# Nanobody substitutions against the RelE toxin

The target is the addiction module toxin RelE from Candidatus Nomurabacteria.

Target sequence: MEIRYYTEDILKFILSLEKKSSSSIDRLILLLHKCGNEIKMPYSKALGGGLFELRKLGKRQIRVIYCFHNQEAFILHVFEKKDNLISKQDLDLAKFRKATLA

Starting nanobody, numbered sequentially along the chain: QVQLVESGGGLVQAGGSLRLSCAASGRIDSNYTMGWFRQAPGKERDIVAAINLSRGSTYYADSVKGRFTISRDNAKNTVYLQMNSLKPEDTAVYYCNAERVGGGESGGRLSWGQGTQVTVSS

In silico complex, binder last:
Amino acid sequence: MEIRYYTEDILKFILSLEKKSSSSIDRLILLLHKCGNEIKMPYSKALGGGLFELRKLGKRQIRVIYCFHNQEAFILHVFEKKDNLISKQDLDLAKFRKATLA
Amino acid sequence: QVQLVESGGGLVQAGGSLRLSCAASGRIDSNYTMGWFRQAPGKERDIVAAINLSRGSTYYADSVKGRFTISRDNAKNTVYLQMNSLKPEDTAVYYCNAERVGGGESGGRLSWGQGTQVTVSS
């Protein structure tokens, strides 16, 4: 499944992470590319409304929110999770970006 | 930096119409996408409609498609939501939103208005 990024800022954020975190995220994106809709827990979790998260666990908890659009996977938002829940602001941004895919 | 002010909410009978306005202050250019979320009591905030100011492309949630229309005023920094054939389930606080797409290193952040109440009575 082809991987698209909503903006270049998402790629810049991933590249700005230290090498271990960046490599872990790249591996998860590669898994999404290979598995598409069949990607499962613990690597992916449904968030509702057609949104999903890739879960990089460990000391730094990086989350990648994505959706499926026109047979492609779109990476909508990437951020570091600071508590056990995705913040409302991060989720609302992802919802807004998904809505604007044309 | 962008400040958003909604107006046009109110009480209306089912089958009626309302037009919401969102006036943006500050710098708005064609790199912005603007839209509307709504939140009913006890429910999560969810997207209603959006418009990409560069291309004019629009999005509508399935629940409002065919009834609601988002548009912009080219002469003003204003976006409208025309709501027709209103139903009691459309009752919510409606929030205007904006994002400038691209051009920065930070992750995106939505700008939010303070909200306008829409109440549809049966």

All structures and changes in binding described here are predicted, not measured.

## G103R

The first parent is the starting nanobody, whose G103 in CDR3 grazes target D9. What verdict would you give G103R?

Result: Neutral; predicted binding is flat, and the parent stays. Arginine also only grazes D9, so the opposite charges apparently form no useful pair.

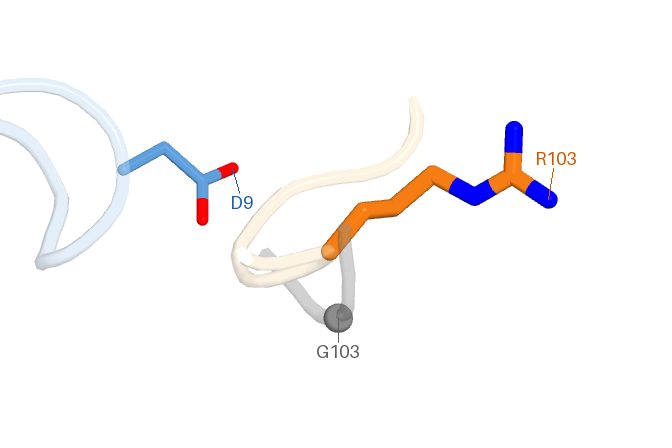
G103R near target D9, with the old side chain gray, the new one orange and the target blue. Dashes in these pictures mark polar contacts in a single prediction; only those that persist from model to model count as bonds in the text.

## L110Q

Binder L110 in CDR3 rests against target D92, L93 and F96. What binding outcome do you expect from L110Q?

Result: Likely greatly impaired relative to the parent, which is kept. The variant cannot be placed reliably on the target. Polar glutamine is probably a poor match for the nonpolar L93 and F96.

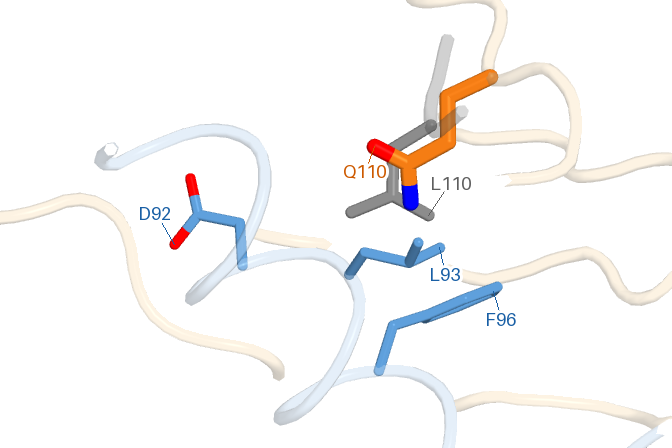
L110Q with target D92, L93 and F96.

## N97V

Binder N97 in CDR3 makes only slight contact with target F96. Is N97V bad news for binding?

Result: No, it is predicted to be very good news, and this variant becomes the parent. Valine packs against F96, and its small hydrophobic side chain likely suits the aromatic ring better than a polar amide does.

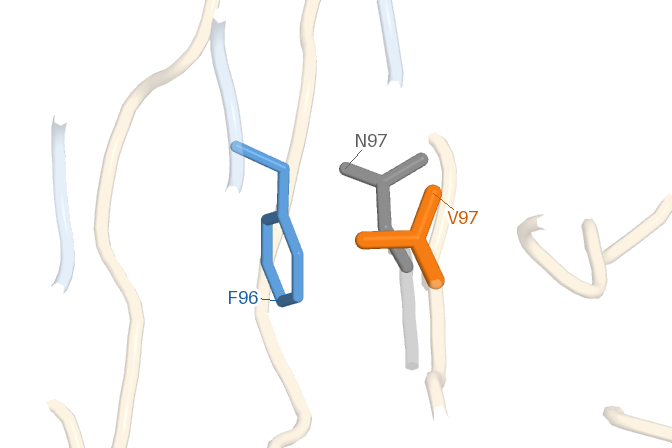
N97V with target F96.

## T58I

Binder T58 in CDR2 brushes target A102. Does T58I strengthen binding?

Result: No, computed binding stays about the same, and the parent is unchanged. Isoleucine finds no lasting contact, suggesting a peripheral position. A new backbone hydrogen bond between binder G107 and target H77 brings no evident benefit.

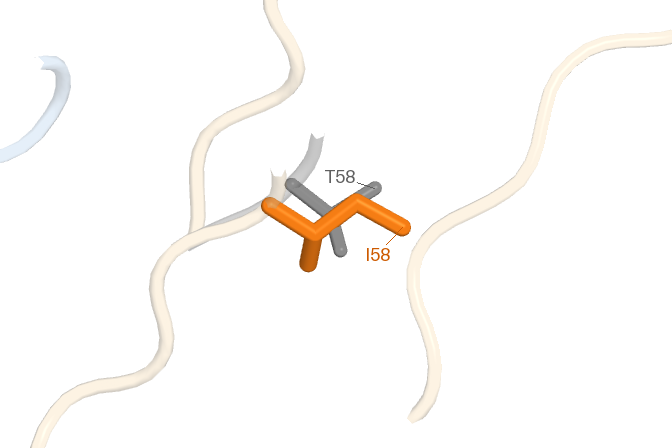
T58I, with no target residue close enough to draw.

## E99Y and G102P

In CDR3, binder E99 packs against target F96 and forms a salt bridge with R97, while binder G102 skims target T7 and D9. How would you characterise the impact of E99Y with G102P on the bound state?

Result: The modelled bound state is strongly destabilised, and neither substitution is kept. Tyrosine contacts target Y6, L93 and F96 and hydrogen-bonds to R97; proline has no steady partner. Losing the salt bridge or stiffening the loop could outweigh the added packing, but the effects cannot be separated.

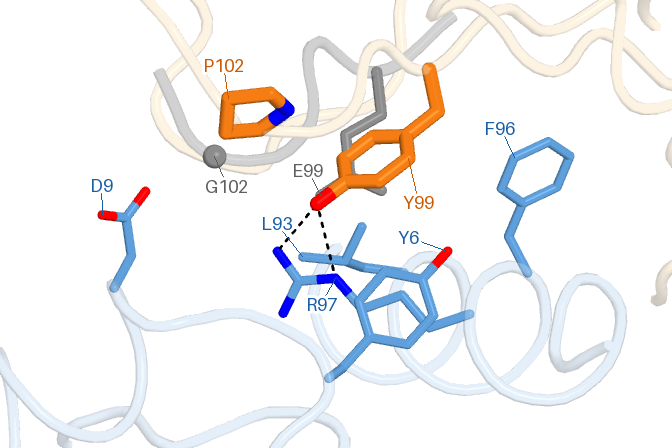
E99Y and G102P with target Y6, D9, L93, F96 and R97.

## L110F

The parent's L110 lies against target D92, L93 and F96. What is your verdict on L110F?

Result: Unfavourable; predicted binding goes down, so leucine stays. Phenylalanine reaches the same residues, but binder V101 loses its packing against target Y6. The larger ring may displace other parts of CDR3.

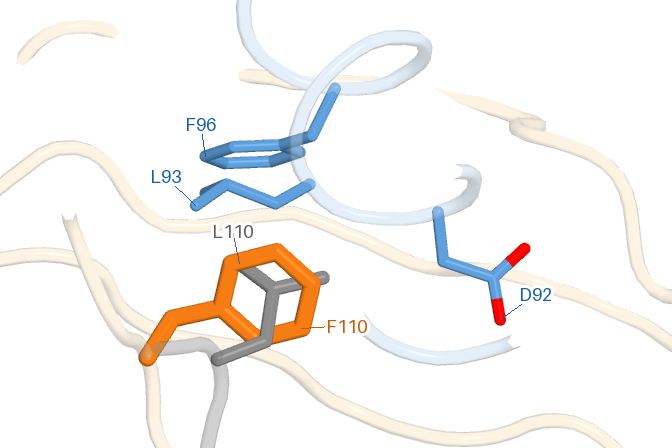
L110F with target D92, L93 and F96.

## N52K and G107D

Neither binder N52 in CDR2 nor G107 in CDR3 touches the target consistently. How do you expect N52K with G107D to compare with the parent?

Result: Binding is likely improved, and both substitutions carry forward. Lysine packs against target T100 and hydrogen-bonds to its backbone, as binder Y59 now does too. Aspartate makes no stable contact. Lysine's longer reach is a plausible explanation, although neither substitution is tested alone.

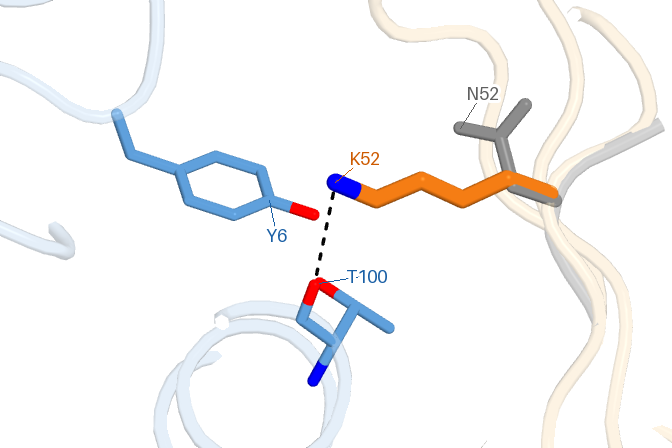
N52K with target Y6 and T100.

## G35L and Y59F

Binder G35 in CDR1 just reaches target F96. Binder Y59 in CDR2 lies against target A99, T100 and A102, hydrogen-bonding to the T100 backbone. Is G35L with Y59F bad news for binding?

Result: Yes, the prediction is very bad news, and the parent stays. No reliable bound arrangement emerges. Leucine may crowd F96, and phenylalanine lacks tyrosine's hydroxyl, but the share of each is unknown.

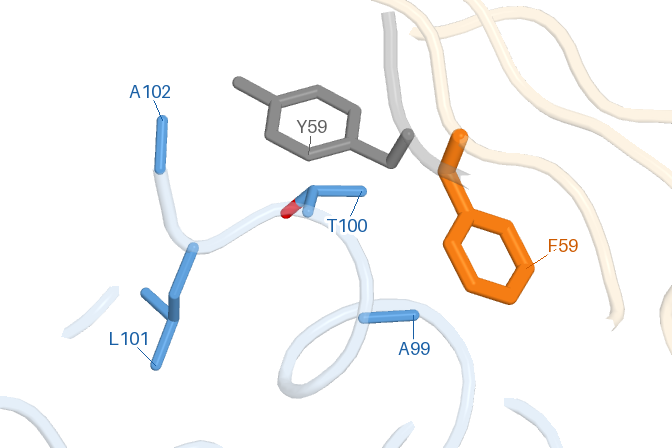
Y59F with target A99, T100, L101 and A102.

## Y59M

Here binder Y59, which contacts target A99, T100 and A102, changes alone. Does Y59M strengthen binding?

Result: No, expected binding is about the same, and tyrosine is retained. Methionine keeps only the A99 contact, while binder E99 gains packing against target R97. Tyrosine's hydrogen bond therefore seems dispensable.

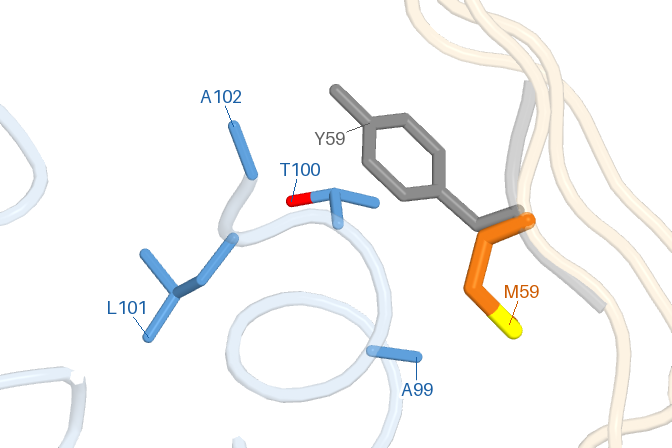
Y59M with target A99, T100, L101 and A102.

## V101I

Binder V101 in CDR3 sits against target Y6. How does V101I affect the bound state?

Result: Its computed stability is essentially unaltered, so valine stays. Isoleucine keeps the Y6 contact, suggesting that either branched side chain fits. Binder E99 gains packing while binder Y59 loses its contacts with target T100.

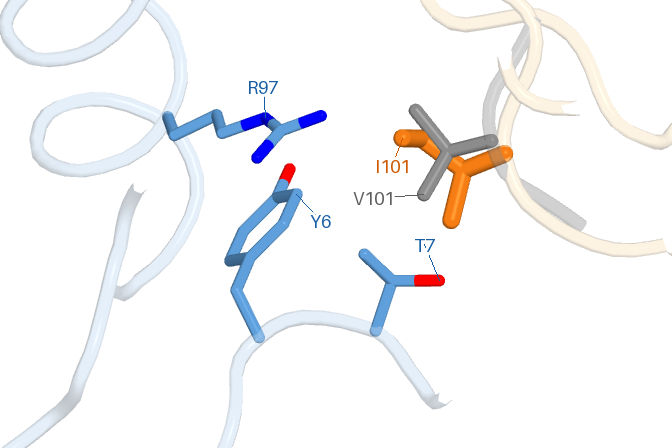
V101I with target Y6, T7 and R97.

## L110G

Binder L110 covers D92, L93 and F96 on a target helix. What verdict would you give L110G?

Result: Unfavourable; predicted binding falls sharply, and the parent is kept. Glycine merely brushes L93. Contacts also shift elsewhere, but removing leucine's hydrophobic packing is the likely cause.

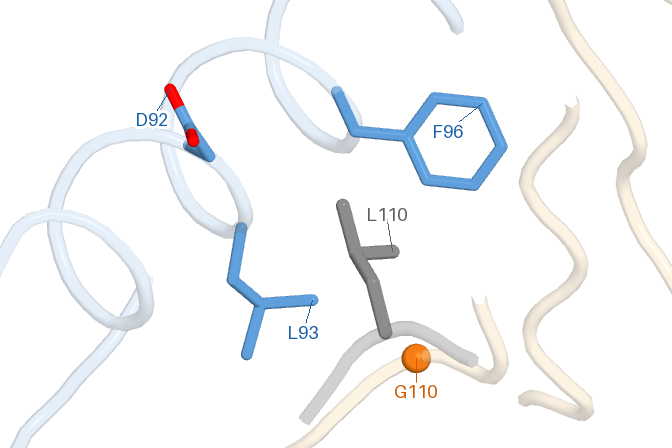
L110G with target D92, L93 and F96.

## T33I and L110H

Binder T33 in CDR1 touches target F96, while binder L110 meets target D92, L93 and F96. What outcome do you expect from T33I with L110H?

Result: Binding is likely much impaired, and both substitutions are dropped. Isoleucine keeps F96 and adds target T100, whereas histidine retains only L93. Binder R45 also loses its backbone hydrogen bond with target K95. The other position 110 variants make histidine the suspect, but T33I's own effect is unknown.

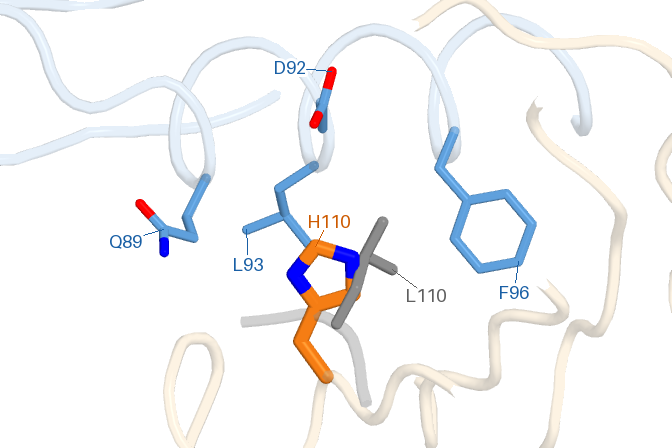
L110H with target Q89, D92, L93 and F96.

## M34L

Binder M34 in CDR1 has marginal contact with target F96. Is M34L bad news for binding?

Result: No, it is predicted to be neither good nor bad, and the parent stays. Leucine's contact is also marginal, so this side chain probably contributes little to the interface.

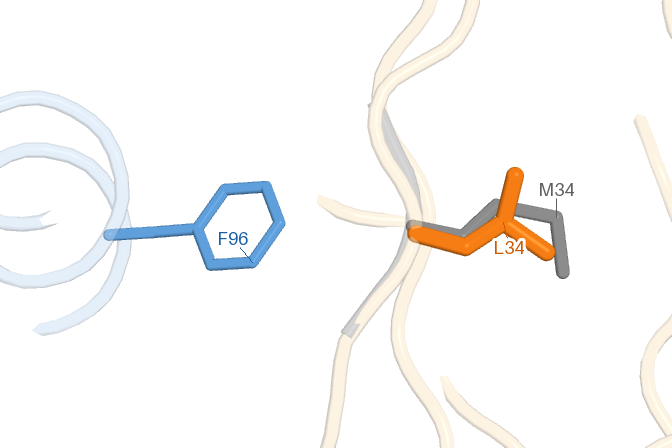
M34L with target F96.

## G35Y and Y59V

Binder G35 grazes target F96, and binder Y59 contacts target A99, T100 and A102. Does G35Y with Y59V strengthen binding?

Result: No, modelled binding gets far weaker, and neither is kept. The variant has no dependable placement on the target. Since position 59 tolerates methionine, crowding at 35 is a reasonable guess, though valine could also contribute.

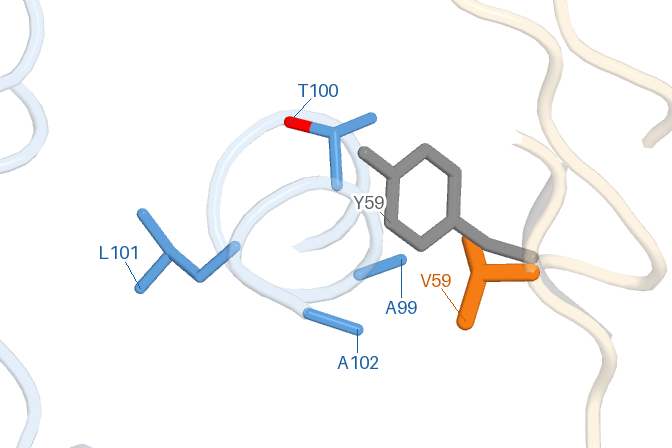
Y59V, laid onto the parent's pose, with target A99, T100, L101 and A102.

## T33N

The parent's T33 packs against target F96. How would you characterise the impact of T33N on the bound state?

Result: The predicted bound state is stabilised, and this variant becomes the parent. Asparagine packs against target F96 and T100 and hydrogen-bonds to Y6, a bond that may explain the gain. Elsewhere, binder D46 forms a salt bridge with target K95 and binder S106 meets target T7, while binder Y59 releases T100.

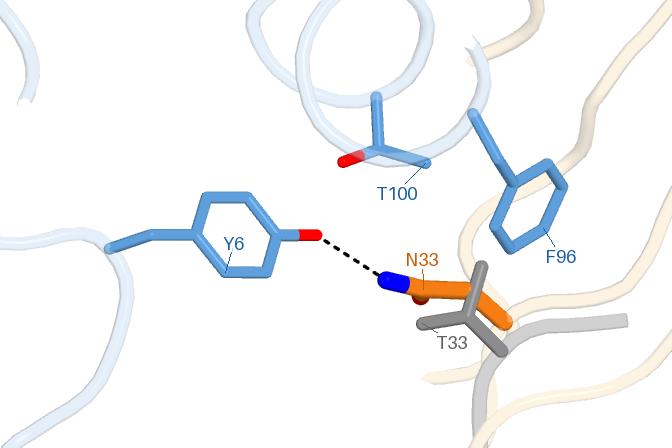
T33N with target Y6, F96 and T100.

## G108A and L110Q

In CDR3, binder G108 skims target H77, L93 and R97, and binder L110 rests on target D92, L93 and F96. What is your verdict on G108A with L110Q?

Result: Unfavourable; computed binding goes down, and the parent stays. Alanine only brushes L93 and R97. Glutamine contacts L93 and hydrogen-bonds to its backbone but gives up D92 and F96, and binder S106 loses target T7 and D9. Reduced packing at 110 is a likely cause, though alanine's role is unresolved.

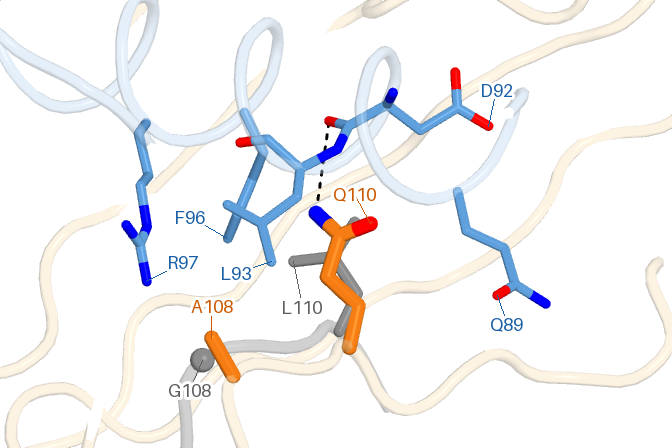
G108A and L110Q with target Q89, D92, L93, F96 and R97.

## The final design

The best design carries T33N, N52K, N97V and G107D, and is predicted to bind far better than the starting nanobody.

Final sequence: QVQLVESGGGLVQAGGSLRLSCAASGRIDSNYNMGWFRQAPGKERDIVAAIKLSRGSTYYADSVKGRFTISRDNAKNTVYLQMNSLKPEDTAVYYCVAERVGGGESDGRLSWGQGTQVTVSS

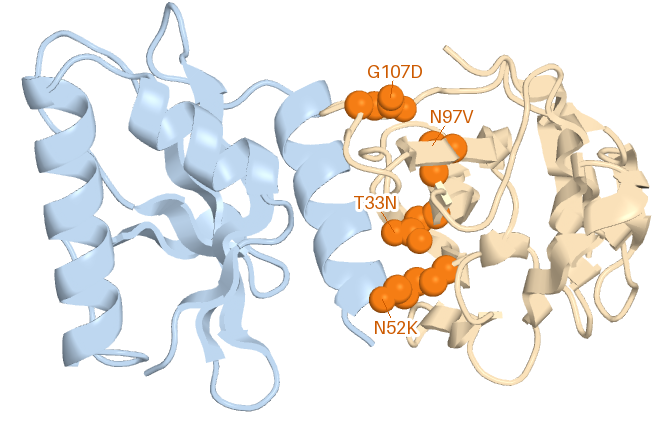
The final complex, with the target pale blue, the binder pale orange and the changed side chains as orange spheres.

## What this target wants

The predictions favour hydrophobic packing around target F96, supplied by binder V97 and L110 alongside F37, I47 and A50. Valine at 97 far outperforms asparagine, and leucine at 110 beats every replacement tried.

Around this core, they favour polar side chains: asparagine at binder 33 to reach target Y6, and lysine at 52, tested only with G107D, to reach target T100. The final model also has salt bridges from binder R45, D46 and E99 to target D92, K95 and R97, respectively.

The predictions argue against polar, aromatic or absent side chains at binder 110. Less certainly, because the substitutions come in pairs, they disfavour bulk at 35 and E99Y with G102P. The single substitutions at binder 34, 58, 59, 101 and 103 make little predicted difference.